# Substitutions in a nanobody against a jacalin-type lectin domain

The starting design is a 119-residue nanobody that sits across the strands and nearby loops of a jacalin-type lectin domain-containing protein from Oscillatoriophycideae. All structures and binding effects described here are computed, not measured.

Target sequence: MAIIKDSAGKQIQYVHGGLNPDGSQWCGEGFRAHKSWGGTYTIEFNRKFLKEPALMCTIYGDEEQTCQMSIAVVELFSFHFVCITSLPDIPCDCGFTFIAFGEI

Starting nanobody: QVQLQESGGGLVQAGGSLRLSCAASGFTSSINSNGWYRQAPGKEREFVAWIFSSGFIQYADSVKGRFTISRDNAKNTVYLQMNSLKPEDTAVYYCARDYITDDYAEPYWGQGTQVTVSS

Predicted starting complex, target first:
Amino acid sequence: MAIIKDSAGKQIQYVHGGLNPDGSQWCGEGFRAHKSWGGTYTIEFNRKFLKEPALMCTIYGDEEQTCQMSIAVVELFSFHFVCITSLPDIPCDCGFTFIAFGEI
Amino acid sequence: QVQLQESGGGLVQAGGSLRLSCAASGFTSSINSNGWYRQAPGKEREFVAWIFSSGFIQYADSVKGRFTISRDNAKNTVYLQMNSLKPEDTAVYYCARDYITDDYAEPYWGQGTQVTVSS
Repeated sequence: MAIIKDSAGKQIQYVHGGLNPDGSQWCGEGFRAHKSWGGTYTIEFNRKFLKEPALMCTIYGDEEQTCQMSIAVVELFSFHFVCITSLPDIPCDCGFTFIAFGEI
Repeated sequence: QVQLQESGGGLVQAGGSLRLSCAASGFTSSINSNGWYRQAPGKEREFVAWIFSSGFIQYADSVKGRFTISRDNAKNTVYLQMNSLKPEDTAVYYCARDYITDDYAEPYWGQGTQVTVSS
């Protein structure tokens, strides 16, 4: 993770990561992560934001079905988020990357 | 002081229905993320259904279309309507809830209620 100043002089924290389908991380720092059950992942920030951060998640994998997978954030707090990876009708494990940023 | 209490279990014939309830007490936060797990004899505890704090609902594949989870925030109670029950649904059903604060979420579990589906 990184801390920088924005154009207004506010301190901004950036946390990024990449998760494997089993919930293990393959890149990034400043968070802990696990898979709760099929397709459902919890990411806890080591340092909370002042408010809920802006969050971008995207599917990332090398499976044939990757292009039909989607990711949705179903809980977002200053200290963690929960997301679900799924095929159109059913949650399914998949890797993904994320970037969270916000004031601290 | 935090407590989850399940009720509504029992014996039912295959094809029947049961409705489980889980009453929560001692939780000071109004934010709810809660649901149900089950454990059959000799098996590991498995996910059944969950309602996230956003209101998004997720079901295990084995129960989708047959079970319906719902929540009454005014009564601090979560429900599991179980229809078209099968002998494979026989298990102890556990209510679970994350106690969500400004800084973290902590999981809590109920004592369990037995559901037995006879063929």

Numbering is sequential along each chain, not by an antibody scheme. The binder's Y37, F47, W50, F52 and Q58 gather around target W37, while its F52 and F56 cover target V74 and I84. Binder S33 and S53 hydrogen-bond to target E75. In CDR1 and CDR3, I31, I100 and A105 meet an aromatic patch formed by target F77 and F79. Each round modifies the parent, the best design so far.

## Round 1: I100R and A105N

In the parent, I100 rests on target F77 and A105 on target F79. The variant is predicted to bind worse and is dropped. R100 forms a salt bridge with target E44 and lies against F79, and N105 hydrogen-bonds to the same glutamate. These gains may not repay losses elsewhere, including the salt bridge from binder D103 to target K48.

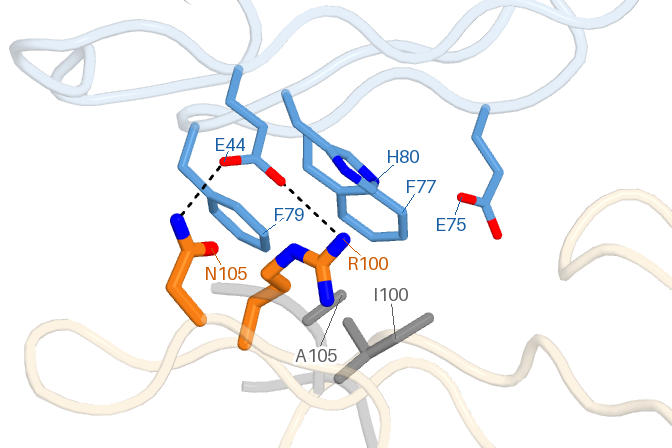
I100R and A105N near target E44, F77 and F79, with old side chains gray, new ones orange and target residues blue. Each close-up shows one of several predicted models, with close polar atoms joined by dashes; the description keeps to bonds found in a majority of the models.

## Round 2: I31S and Y104H

Binder I31 contacts target F77, whereas Y104 only grazes target F79. Predicted affinity decreases, and the parent stays. S31 makes no lasting contact and H104 remains marginal, so lost hydrophobic cover on target F77 is a plausible cause.

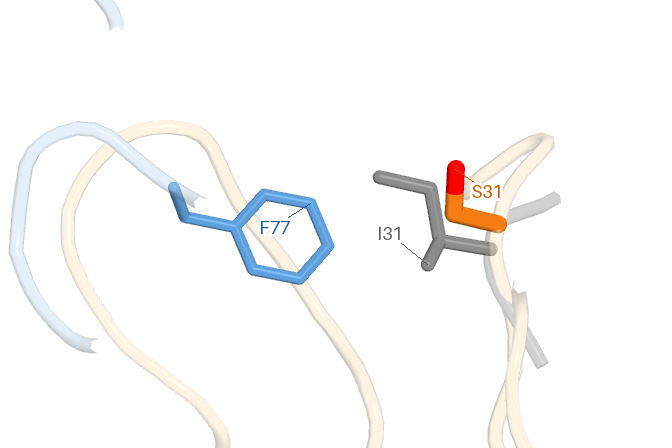
I31S beside target F77.

## Round 3: S33K, W50V and I100R

Binder S33 hydrogen-bonds to target E75, W50 lies against target W37, and I100 touches target F77. The predicted effect is strongly negative, and the variant is discarded. It cannot be placed reliably on the target. Shrinking W50 could hollow out the aromatic cluster, but the substitutions cannot be judged separately.

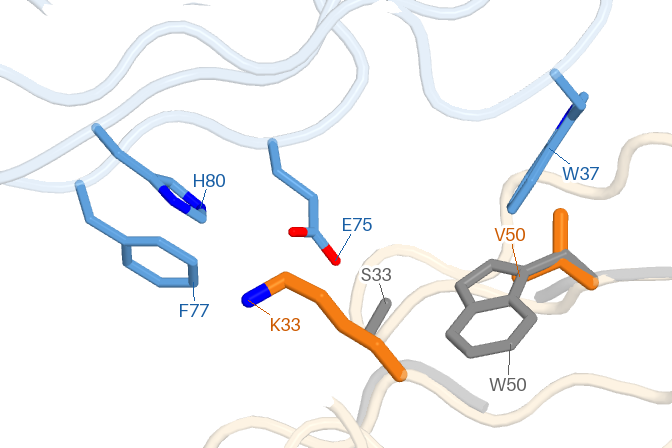
S33K and W50V laid onto the parent's pose, near target W37 and E75.

## Round 4: Y99D and P107D

Neither Y99 nor P107, both in CDR3, holds a steady contact with the target. Predicted affinity is essentially unchanged, so the parent is retained. The aspartates also stay out of contact, which may explain why the added charge is tolerated.

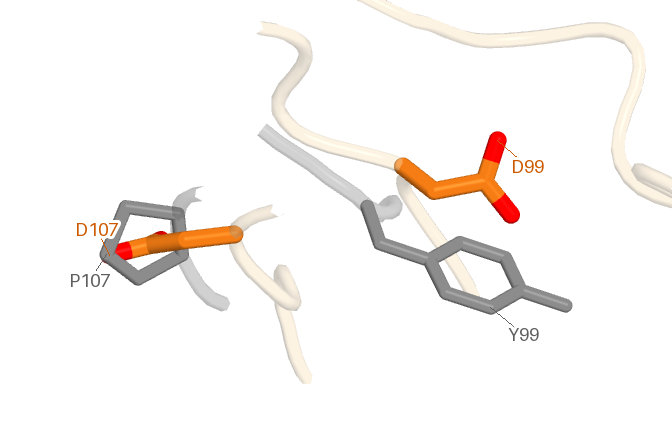
Y99D and P107D, with no target residue close enough to draw.

## Round 5: I31Y, I100R and A105N

Binder I31 and I100 both touch target F77, and A105 touches target F79. This variant is predicted to bind more tightly and becomes the parent.

Y31 spreads across target E75, F77, F79 and H80, with hydrogen bonds to E75 and H80. R100 and N105 engage target E44 as in round 1, while binder S33 loses its bond to target E75. Only I31Y separates this design from the round 1 variant, so in this background the tyrosine turns a predicted loss into a gain. Its broad ring probably suits the aromatic patch, with a hydroxyl available for the polar rim.

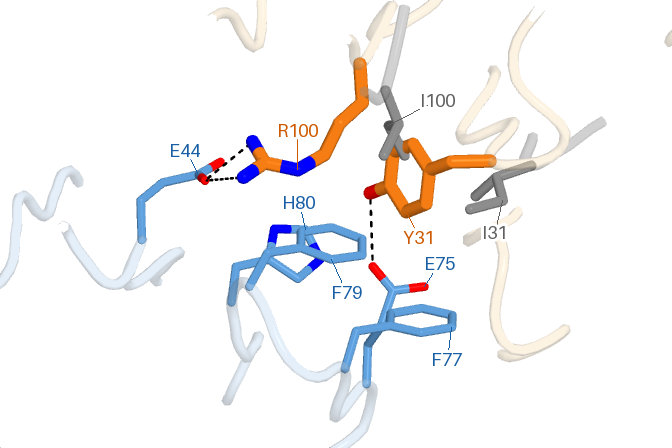
I31Y and I100R near target E44, E75, F77, F79 and H80, with the old binder laid onto the new pose.

## Round 6: Y31I and N105P

Y31 covers the target's aromatic patch, and N105 hydrogen-bonds to target E44. Predicted affinity falls sharply, leaving the parent in place. I31 reaches only target F77, and P105 has no stable contact. Both losses probably matter: isoleucine covers less surface than tyrosine, and proline cannot donate a hydrogen bond and may distort CDR3.

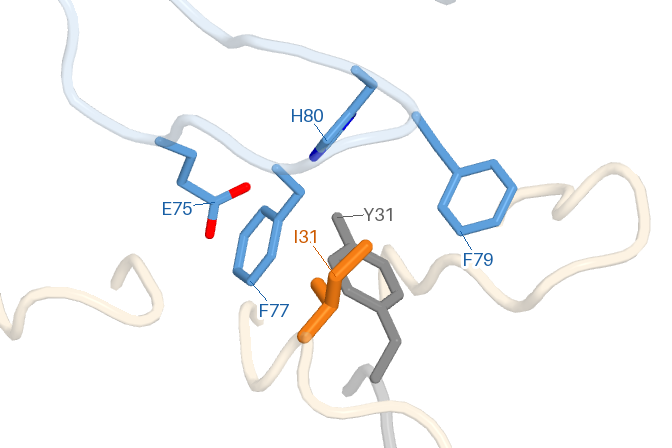
Y31I beside target E75, F77, F79 and H80.

## Round 7: F52L, S54I and F56W

In CDR2, F52 contacts target W37, E75 and V82, S54 hydrogen-bonds to target E75 and the V74 backbone, and F56 covers target V74 and I84. The variant is predicted to bind far more weakly and is not kept. No dependable pose emerges. Reshaping three neighboring side chains may spoil the loop's fit against the strands.

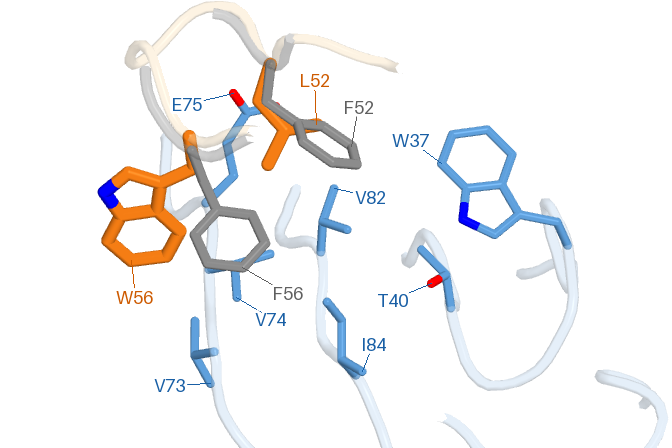
F52L and F56W laid onto the parent's pose, near target W37, V74, V82 and I84.

## Round 8: Y31S, S53V and N105P

Y31 lies on the target's aromatic patch, S53 touches target F77 and makes a backbone hydrogen bond to E75, and N105 bonds to target E44. Predicted affinity decreases greatly, and the parent stands. The binding geometry is uncertain. As in round 6, losing the tyrosine while gaining a proline is a likely contributor.

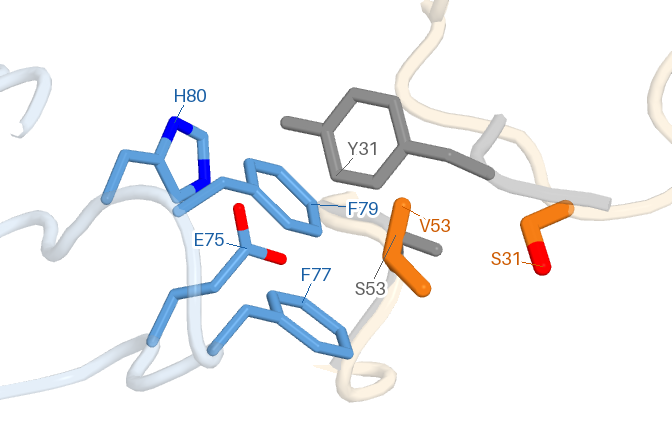
Y31S and S53V laid onto the parent's pose, near target E75, F77, F79 and H80.

## Round 9: W50M and F56W

Binder W50 sits against target W37, and F56 against target V74 and I84. The pair has a large negative predicted effect and is dropped. The modelled complex is too uncertain to assign contacts. Methionine may replace a flat ring poorly, or tryptophan may be too bulky at position 56.

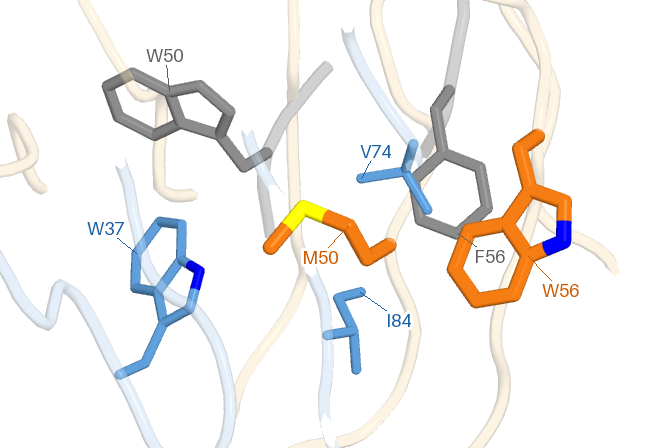
F56W and W50M near target W37, V74 and I84.

## Round 10: S53H and S54T

Both serines hydrogen-bond to target E75; S53 also touches target F77, and S54 bonds to the target V74 backbone. The variant is predicted to bind worse and is set aside. H53 preserves its predecessor's contacts, whereas T54 leans on target E75 and F77 without either hydrogen bond. Threonine's extra methyl may prevent a close approach to the strand, although a cost from H53 is not excluded.

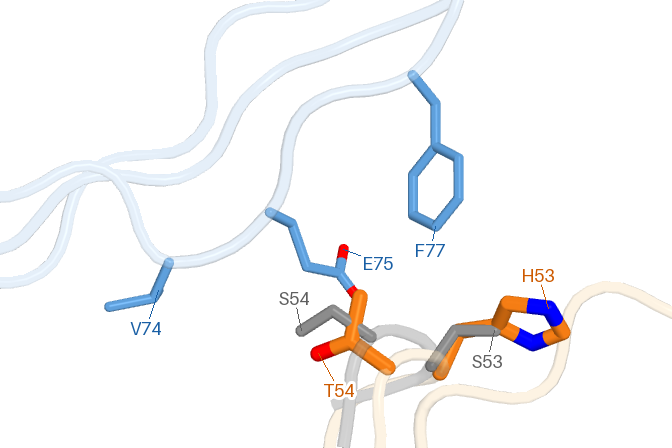
S54T and S53H beside target V74, E75 and F77.

## Round 11: T101M and P107K

T101 and P107 lie in CDR3 without persistent target contacts. Predicted affinity rises, and both substitutions enter the parent. Neither M101 nor K107 engages the target steadily, so the contacts do not explain the gain.

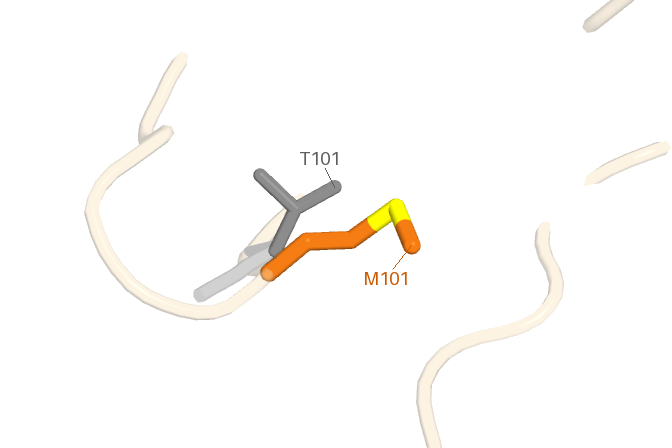
T101M, with no target residue near enough to show.

## Round 12: S54L, F56Q and R100F

S54 bonds to target V74 and E75, F56 covers target V74 and I84, and R100 pairs with target E44 while touching F79. The design is predicted to bind much worse and is discarded. Without a trustworthy pose the cause is uncertain, but CDR2 gives up both a small hydrogen-bonding side chain and a hydrophobic ring.

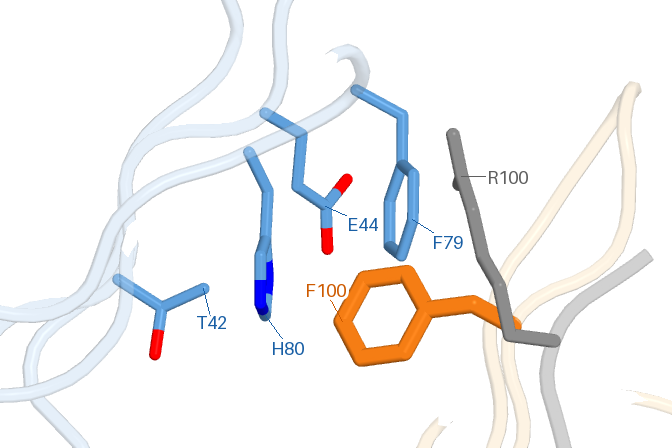
R100F near target T42, E44, F79 and H80.

## Round 13: W50I, S54K and F56M

In the parent, W50 meets target W37, S54 bonds to target V74 and E75, and F56 rests on target V74 and I84. Predicted affinity falls steeply, so nothing is carried forward. The variant finds no well-defined placement. Removing two rings may weaken the hydrophobic contact, and lysine may not fit where serine does, despite the nearby glutamate.

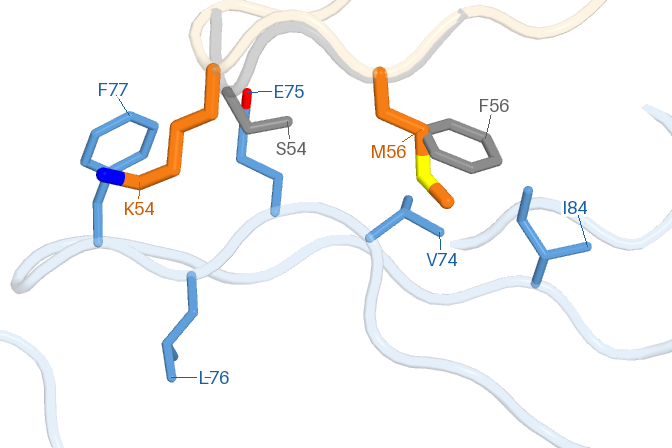
S54K and F56M laid onto the parent's pose, near target V74, E75 and I84.

## Round 14: Y31N and F56L

Y31 spans target E75, F77, F79 and H80, while F56 bridges target V74 and I84. The predicted effect is strongly negative, and the parent is kept. N31 retains only target F77, and L56 only target V74. Binder S54 also loses its bond to the target V74 backbone. Both smaller side chains appear to lack the reach of the rings they replace.

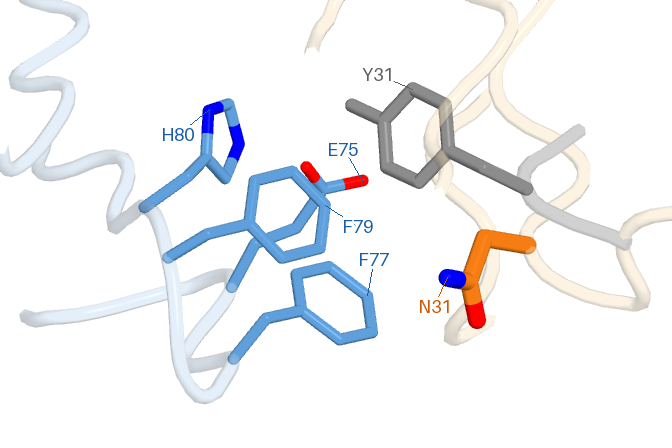
Y31N beside target E75, F77, F79 and H80.

## Round 15: S54W and N105R

S54 bonds to target V74 and E75, and N105 both touches and hydrogen-bonds to target E44. This variant is predicted to bind much more weakly and is dropped. Its pose is unresolved. Arginine could in principle pair with target E44, but either large side chain may crowd a site suited to a small one.

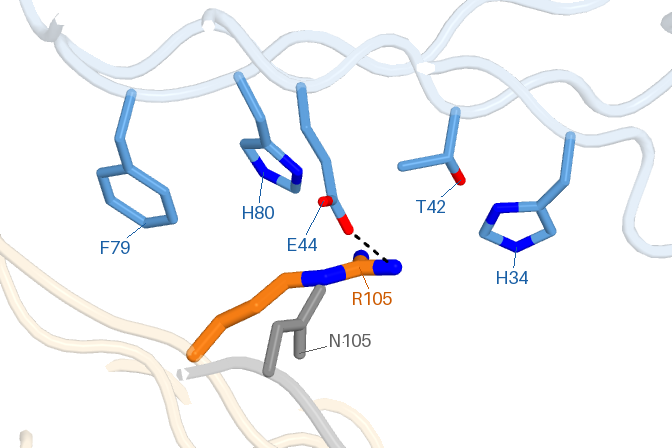
N105R near target H34, T42, E44, F79 and H80.

## Round 16: S53A and R100L

S53 touches target F77 and makes a backbone hydrogen bond to E75; R100 forms a salt bridge with target E44 and contacts F79. Predicted affinity increases, and both substitutions are kept.

A53 preserves both contacts, which evidently need no hydroxyl. L100 settles against target F79 and H80, and binder D102 gains packing against target K48. The gain comes despite loss of the arginine's salt bridge and both hydrogen bonds of binder Y31, suggesting that nonpolar fit matters more on this patch. Neither substitution is tested alone.

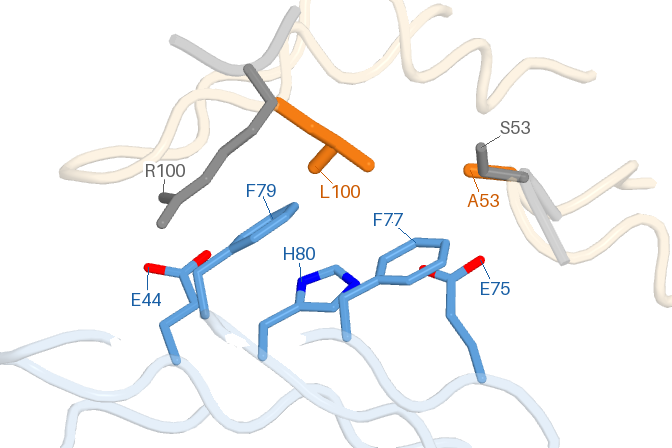
R100L and S53A near target E44, E75, F77, F79 and H80.

## The final design and what the target favors

The best design comes from round 16 and carries I31Y, S53A, I100L, T101M, A105N and P107K relative to the start. It is predicted to bind far more tightly than the starting nanobody, with a confidently modelled interface.

Final nanobody: QVQLQESGGGLVQAGGSLRLSCAASGFTSSYNSNGWYRQAPGKEREFVAWIFASGFIQYADSVKGRFTISRDNAKNTVYLQMNSLKPEDTAVYYCARDYLMDDYNEKYWGQGTQVTVSS

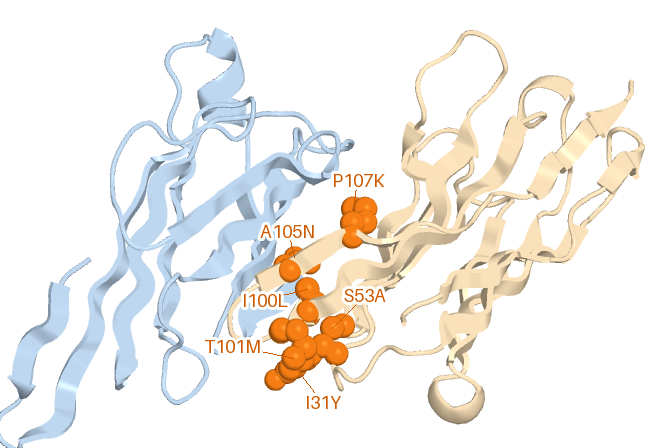
The final complex, with the target pale blue, the binder pale orange and side chains that differ from the start as orange spheres.

The predictions favor a binder that covers two hydrophobic regions. Around target W37, V74, V82 and I84, they favor keeping the binder's aromatic Y37, F47, W50, F52 and F56, with Q58 hydrogen-bonding to target W37 and T40. Over target F77, F79 and H80, they favor tyrosine at binder position 31, the one substitution whose benefit is isolated, alongside leucine at 100.

Small side chains suit the strand between these regions: alanine or serine at binder position 53, and serine at 54 to bond with the target V74 backbone. Binder N105 offers a compact polar partner for target E44, although new bonds to that glutamate do not ensure a predicted gain.

The predictions argue against shrinking binder Y31, enlarging S54, replacing W50, F52 or F56, and placing proline or arginine at 105. These cautions rest on combined substitutions, so the cost of each remains uncertain.